The target was a TNase-like domain-containing protein from Asticcacaulis.

Target sequence: MLSRLVSLCPLLVVMAGPAEAAPRVLSGKAWAIDGDTLVIKGRHIRLFGIDAFEEGQTCGRMACGGKATVALEGLIGKGVITCEQQDIDSYGRVVAICKSSSGVDLGREMVRRGLGVAYRSYSTKYLADEQWAKANKQGAWAHGFDSPLHWRRTHSPT

Starting minibinder sequence: MVKHMTKAELLKGIKEYRKNFGPTLTEAEREAIDLAERGELSAELQKDFLKHLMRRMARRKRAQ

The two are predicted to dock like this:
Amino acid sequence: MLSRLVSLCPLLVVMAGPAEAAPRVLSGKAWAIDGDTLVIKGRHIRLFGIDAFEEGQTCGRMACGGKATVALEGLIGKGVITCEQQDIDSYGRVVAICKSSSGVDLGREMVRRGLGVAYRSYSTKYLADEQWAKANKQGAWAHGFDSPLHWRRTHSPT
Amino acid sequence: MVKHMTKAELLKGIKEYRKNFGPTLTEAEREAIDLAERGELSAELQKDFLKHLMRRMARRKRAQ
Repeated sequence: MLSRLVSLCPLLVVMAGPAEAAPRVLSGKAWAIDGDTLVIKGRHIRLFGIDAFEEGQTCGRMACGGKATVALEGLIGKGVITCEQQDIDSYGRVVAICKSSSGVDLGREMVRRGLGVAYRSYSTKYLADEQWAKANKQGAWAHGFDSPLHWRRTHSPT
Repeated sequence: MVKHMTKAELLKGIKEYRKNFGPTLTEAEREAIDLAERGELSAELQKDFLKHLMRRMARRKRAQ
């Protein structure tokens, strides 16, 4: 007398992940280091395509560096920030396009508020937003300023 | 110049911040504090985080 058949229903499907290079996305609650750098889950993230005014930098009578940091803190708020990695810099920092929980592009908003400039040698993404900020005398555009790049070069520690 | 910060100095700074801002700590700040207490925040991030906290404290003082 042969055999009891044990019916095994193998639900073993090994799903290969996508082979294509999907953009890396880092999401989480964030805090700001300065006007163009934030931290999510212990990772430094530099905002893509902009250069915010440096801590200690003034633009005429405006404390534009300090205002840039405060503005980024406000844009981050309490919600989840979502960053799409565009690059990794020579220090291993993520360079990303970051959006607030309400979908606000943080880099675009910093430029439109006149609290940073478009980093045009790196990307043209925010050039139109910079022209808008200039035309509407937003932030530093109402006061005159040295670019963050040039200011860093003339105020670097020796 | 390299600035050194001990774990004890960081935790003292965090304790002072909690005393002044406890109810208003953001979730991101609490996450950073947890990482610092576990020794998982790099020395560079510890310095940056203390600077962040000090700026918030200074802003509250000006608003009063």

Every structure and outcome here came from comparing computer predictions, and none was measured.

## Round 1: Glu31 to arginine

The predicted change in binding for arginine in place of the binder's Glu31 was a large decrease. This glutamate, on helix 2, had no consistent contact with the target, yet the mutant could not be placed with confidence. Reversing the charge near the target's lysines may have been unfavorable, though no lost contact accounted for the result.

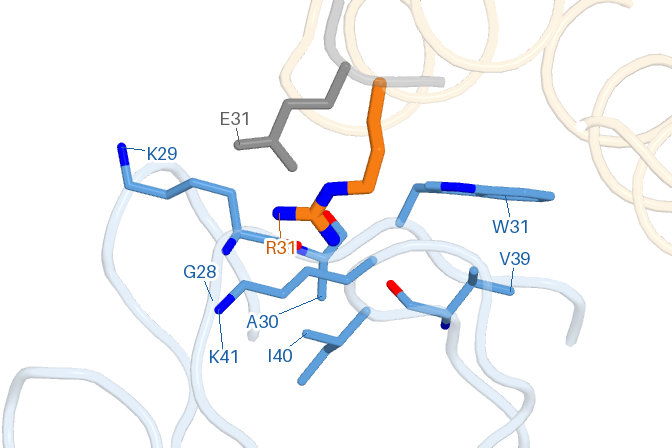
Arginine (orange) in place of Glu31 (gray), overlaid on the parent's pose, with target residues including Lys29, Trp31 and Lys41 in blue. The close-ups each come from a single predicted structure, whose polar contacts are dashed; only those that persist from model to model count as bonds in the text.

## Round 2: Glu31 to aspartate

The binder with aspartate in place of Glu31 was predicted to be weaker than the parent sequence. Aspartate kept the negative charge on a side chain one carbon shorter, but the binding pose again became uncertain. Charge alone therefore seemed insufficient at this position, and reach may also have mattered.

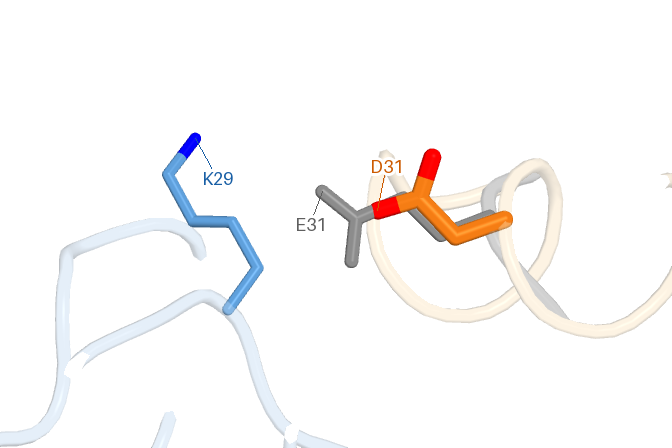
Aspartate in place of Glu31, with the target's Lys29.

## Round 3: His52 to tryptophan

This round looked at tryptophan in place of His52, and the prediction was greatly reduced binding. From helix 3, the histidine had rested against the target's Trp31, whereas the mutant had no reliable placement. The larger double ring may not have fitted the space beside Trp31.

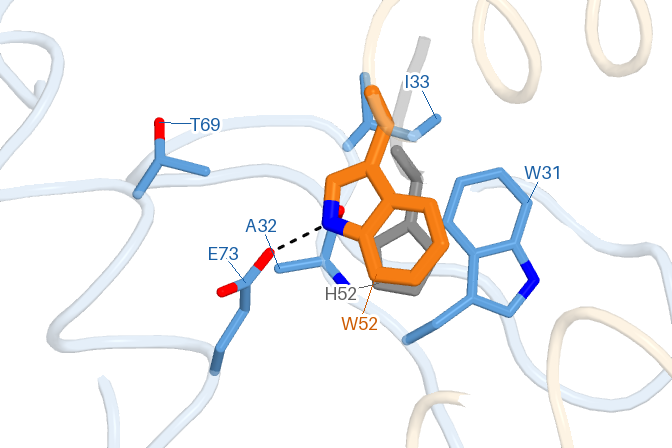
Tryptophan in place of His52, with target residues including Trp31, Ala32 and Ile33.

## Round 4: Met57 to leucine

For leucine in place of Met57, the computed change in binding was essentially none. Neither side chain made lasting contact with the target from this helix 3 position, so exchanging one hydrophobic residue for another plausibly mattered little. The parent sequence kept its methionine.

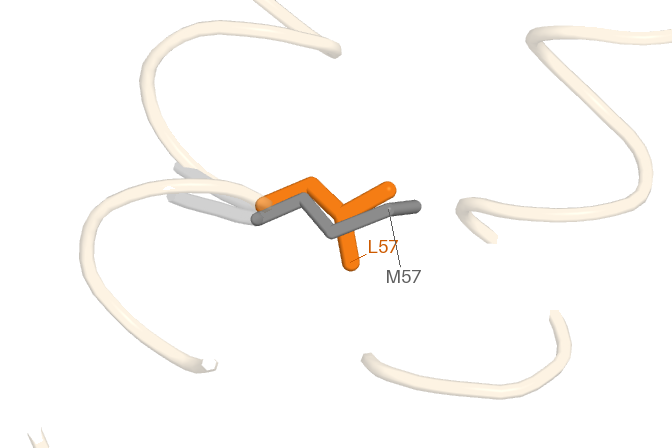
Leucine in place of Met57, with no target residue close enough to draw.

## Round 5: Leu45 to asparagine

With asparagine in place of Leu45, the binder was modelled as far weaker than the parent sequence. The leucine, on helix 3, had nestled among the target's Trp31, Val39, Gly42 and His44, and without it no convincing complex emerged. Asparagine's polar amide was probably a poor match for this largely nonpolar patch, where it would give up hydrogen bonds to water for little return.

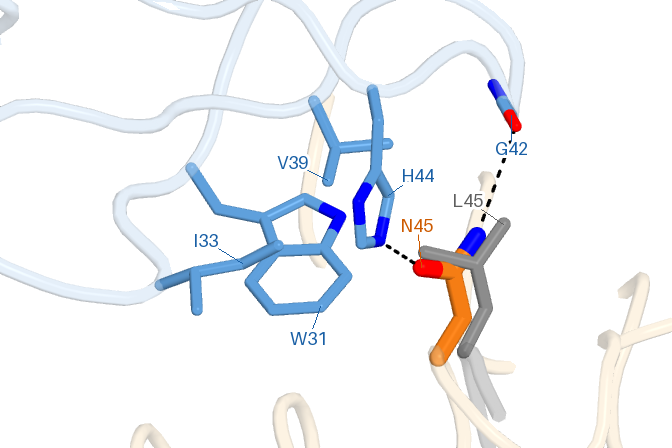
Asparagine in place of Leu45, with target residues including Trp31, Val39, Gly42 and His44.

## Round 6: Ala28 to serine

Next came serine in place of Ala28, which was predicted to reduce binding sharply. The alanine, on helix 2, had sat against the target's Lys29, Ala30 and Trp31, while the serine mutant's position on the target was uncertain. Serine adds only a hydroxyl, but a close-fitting site may have offered that group neither room nor a hydrogen-bonding partner.

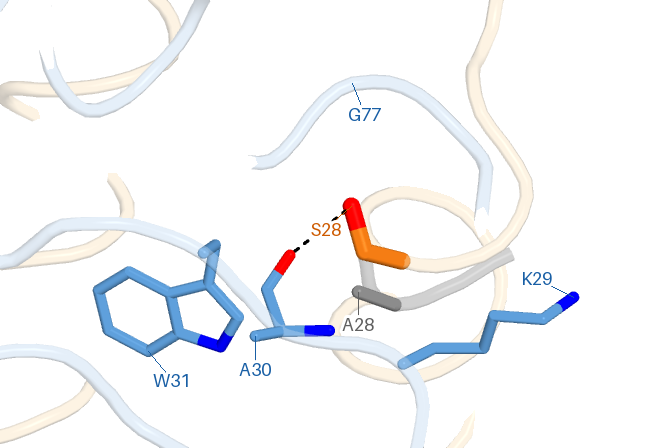
Serine in place of Ala28, with the target's Lys29, Ala30, Trp31 and Gly77.

## Round 7: Phe49 to tyrosine

The expected effect of tyrosine in place of Phe49 was a large drop in binding. The phenylalanine, on helix 3, had leaned on the target's Trp31, and the mutant lacked a dependable pose. Since the aromatic ring was preserved, the added hydroxyl was the likely difficulty, through either its bulk or its polarity.

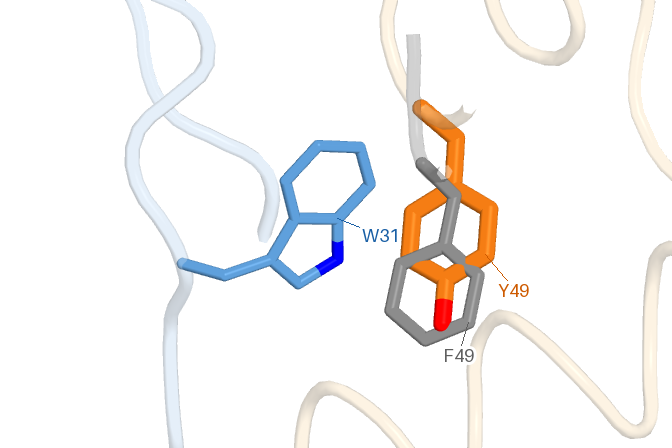
Tyrosine in place of Phe49, with the target's Trp31.

## Round 8: Glu29 to aspartate

The binder carrying aspartate in place of Glu29 was predicted to be far stronger than the parent sequence, and it became the new parent. The glutamate, on helix 2, had made no regular contact with the target, and the aspartate only grazed the target's Trp31. So faint a contact did not explain so large a gain. The shorter side chain may have helped this part of the helix settle against the target.

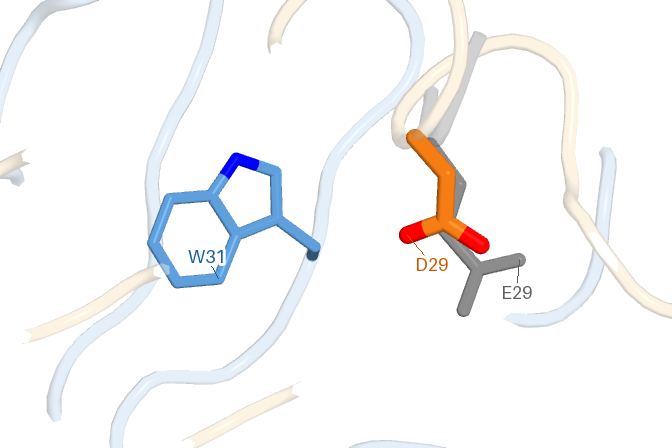
Aspartate in place of Glu29, with the target's Trp31.

## Round 9: Leu35 to methionine

This round examined methionine in place of Leu35. The prediction was enhanced binding, and the mutation joined Asp29 in the parent sequence. From helix 2, leucine had only brushed the target's Lys41 and Gly42, whereas methionine packed against both, probably because its longer, flexible side chain could follow that loop. On helix 3, the binder's Arg55 also gained contact with the target's Thr69 and a salt bridge to its Glu73, so the benefit may not have been purely local.

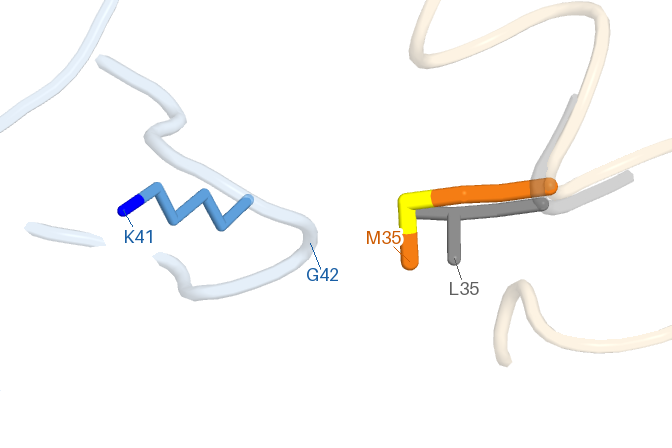
Methionine in place of Leu35, with the target's Lys41 and Gly42.

## Round 10: His52 to isoleucine

The modelled change for isoleucine in place of His52 was a steep fall in binding. Histidine's contact with the target's Trp31 gave way to an uncertain pose. Isoleucine is much smaller than tryptophan, so excess size could hardly explain both results. The site may have depended on histidine's compact, flat shape or on its polarity.

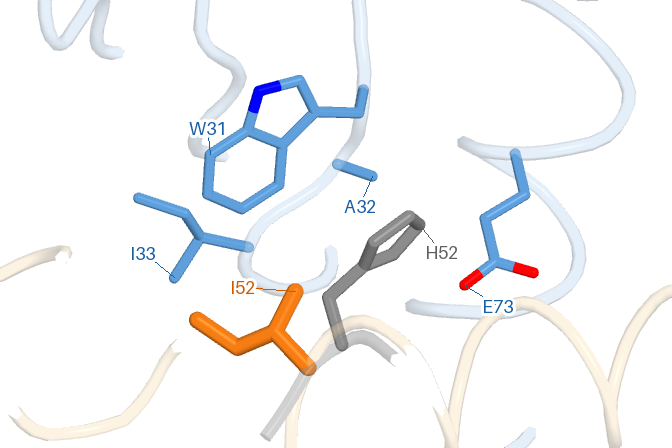
Isoleucine in place of His52, overlaid on the parent's pose, with the target's Trp31, Ala32, Ile33 and Glu73.

## Round 11: Ile33 to valine

With valine in place of the binder's Ile33, predicted binding was comparable to that of the parent sequence, and the mutation was not kept. Neither residue engaged the target steadily from this helix 2 position. Elsewhere, the binder's Arg55 gained a hydrogen bond to the target's Ala32 backbone, while the binder's Glu44 lost contact with the target's His44, with no evident net effect.

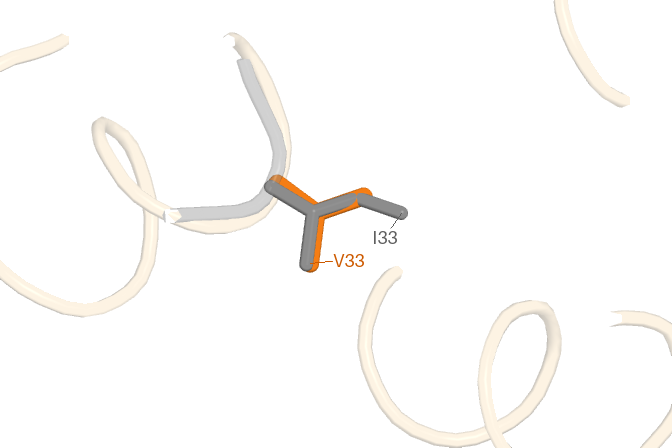
Valine in place of the binder's Ile33, with no target residue near enough to show.

## Round 12: Phe49 to leucine

Leucine in place of Phe49 was tried next, and the prediction was much poorer binding. Leucine still touched the target's Trp31, and the binder's Arg55 even gained a hydrogen bond to the target's Ala32 backbone, so the contacts alone did not explain the loss. Taken with the tyrosine result, this suggested that the position needed a side chain both aromatic and nonpolar.

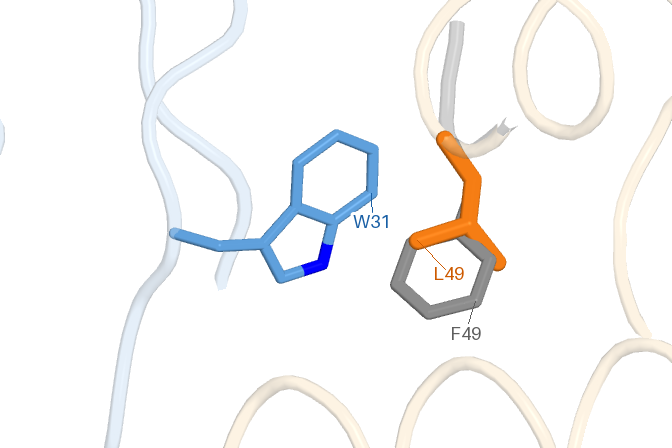
Leucine in place of Phe49, with the target's Trp31.

## Round 13: Pro23 to glutamate

The computed change in binding for glutamate in place of Pro23 was negligible, and the proline stayed. Neither residue had a stable contact with the target from helix 1. That probably explained why both a new charge and a less constrained backbone were tolerated.

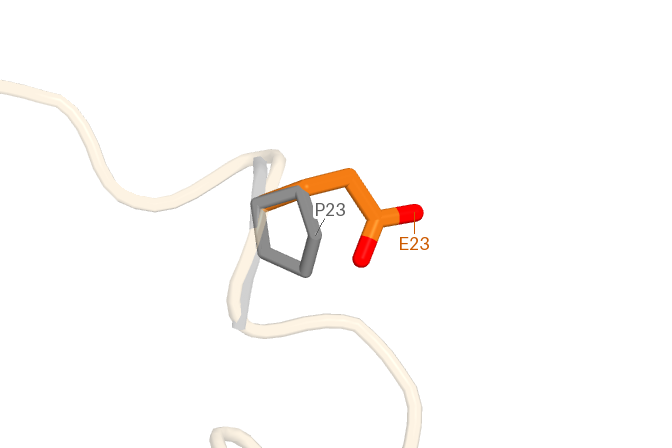
Glutamate in place of Pro23, with no target residue within drawing distance.

## Round 14: His52 to phenylalanine

The binder with phenylalanine in place of His52 was expected to be far weaker than the parent sequence. Where histidine had lain against the target's Trp31, phenylalanine yielded no trustworthy arrangement, so a flat ring was apparently not enough. Tryptophan, isoleucine and phenylalanine are all more hydrophobic than histidine, which pointed to a preference for its small, polar ring.

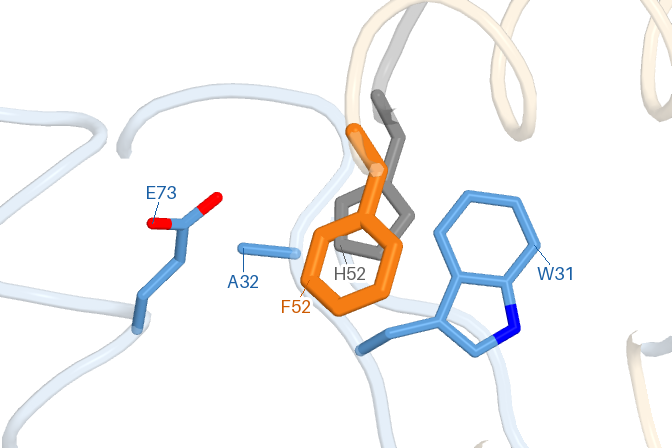
Phenylalanine in place of His52, with the target's Trp31, Ala32 and Glu73.

## Round 15: Arg55 to tyrosine

This round tested tyrosine in place of the binder's Arg55, which was predicted to weaken binding greatly. Arginine had formed salt bridges with the target's Glu55 and Glu73, hydrogen-bonded to its Ile33 backbone and rested on its Thr69. Tyrosine still met Thr69, and it lay against the target's Gly66 and hydrogen-bonded to that residue's backbone. The binder's His52 also gained a hydrogen bond to the target's Ala32 backbone. These additions apparently could not make up for losing a positive charge between acidic residues.

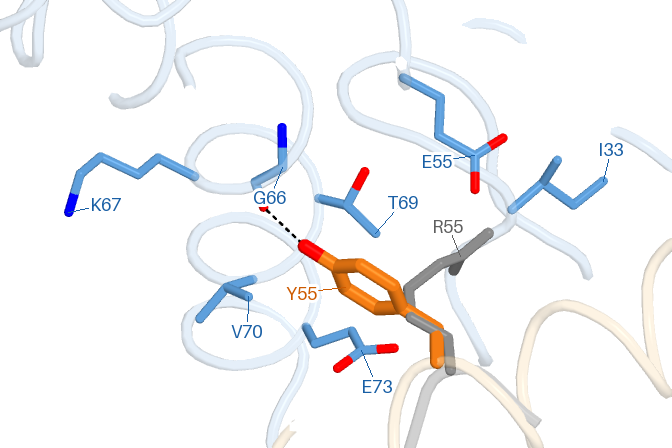
Tyrosine in place of Arg55, with target residues including Ile33, Glu55, Gly66, Thr69 and Glu73.

## Round 16: Asp48 to valine

For valine in place of Asp48, the predicted change was a large decrease in binding. The aspartate, on helix 3, had sat against the target's Trp31 and Ile33 and hydrogen-bonded to its His44. The mutant could not be positioned reliably. Valine's side chain cannot make that hydrogen bond, and its branched shape is less suited to a helix, either of which may have contributed.

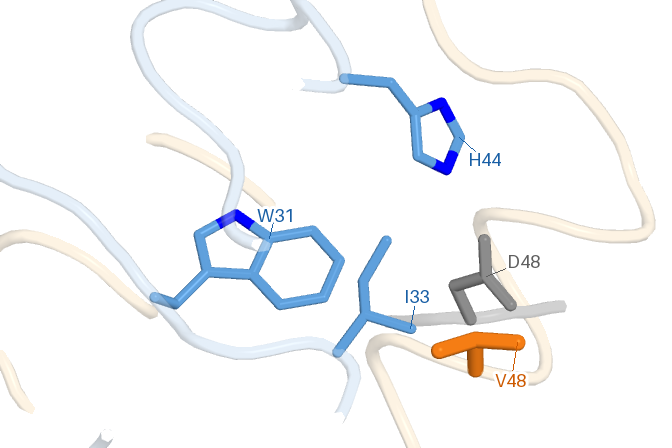
Valine in place of Asp48, overlaid on the parent's pose, with the target's Trp31, Ile33 and His44.

## Round 17: Arg59 to lysine

The binder with lysine in place of Arg59 was computed to be much weaker than the parent sequence. From helix 3, arginine had lain against the target's Val70 and formed a salt bridge with its Glu73. Lysine held no steady contact, and the binder's Arg55 also lost its hydrogen bond to the target's Ile33 backbone. Because the charge was unchanged, arginine's longer reach and broad guanidinium group were probably what mattered.

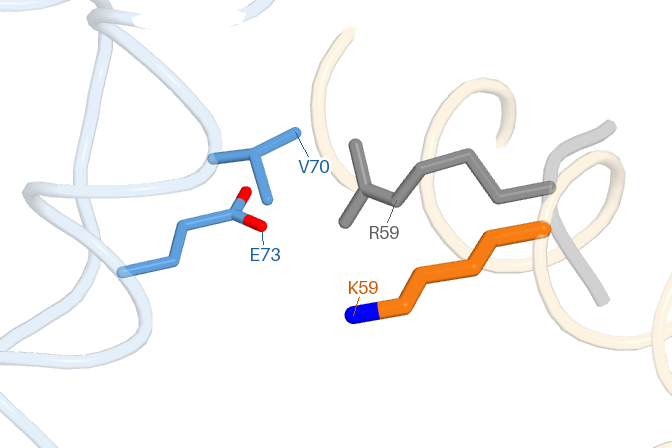
Lysine in place of Arg59, with the target's Val70 and Glu73.

## Round 18: Glu31 to aspartate, revisited

This round returned to aspartate in place of Glu31, now in a binder carrying Asp29 and Met35. The prediction was greatly reduced binding. In this parent the glutamate lay against the target's Lys41, a contact that aspartate did not maintain, presumably for lack of reach. The earlier parent had no such steady contact to lose, which may explain the milder penalty in round 2.

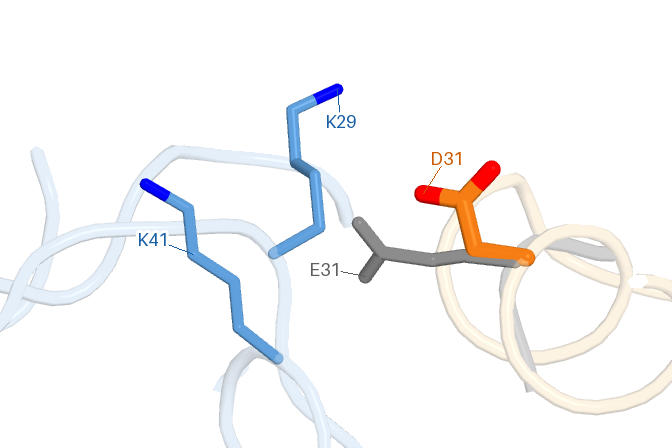
Aspartate in place of Glu31, with the target's Lys29 and Lys41.

## The resulting design

The best design carried aspartate in place of Glu29 and methionine in place of Leu35. It was predicted to bind far better than the starting sequence, and its interface was modelled with confidence.

Final sequence: MVKHMTKAELLKGIKEYRKNFGPTLTEADREAIDMAERGELSAELQKDFLKHLMRRMARRKRAQ

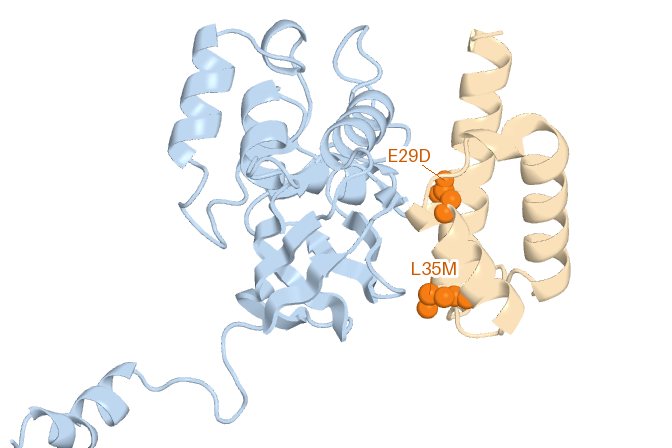
The whole final complex, with the target in pale blue, the binder in pale orange and the side chains of the binder's Asp29 and Met35 as orange spheres.

The predictions favored a binder that surrounded the target's Trp31 with closely matched side chains. On helix 3, that meant a hydrophobic leucine at 45, an aspartate at 48 to hydrogen-bond with the target's His44, a nonpolar aromatic ring at 49 and a small, polar histidine at 52. Farther along, arginines were preferred at 55 and 59, both pairing with the target's Glu73 and the first also with its Glu55.

On helix 2, the predictions favored a small alanine at 28, a short aspartate at 29, and glutamate at 31 and methionine at 35 to reach the target's Lys41 loop. The binder's Glu27 formed a salt bridge with the target's Lys29, and its Glu44 touched the target's His44, but neither was varied. Binder positions 23, 33 and 57 tolerated the one substitution tried at each.

The predictions argued against adding polarity at 28, 45 or 49, putting hydrophobic residues at 48 or 52, and removing the charge at 55 or reversing it at 31. They also disfavored seemingly conservative exchanges at the interface, including aspartate at 31, leucine at 49 and lysine at 59, where length and shape appeared to matter as well as chemical class.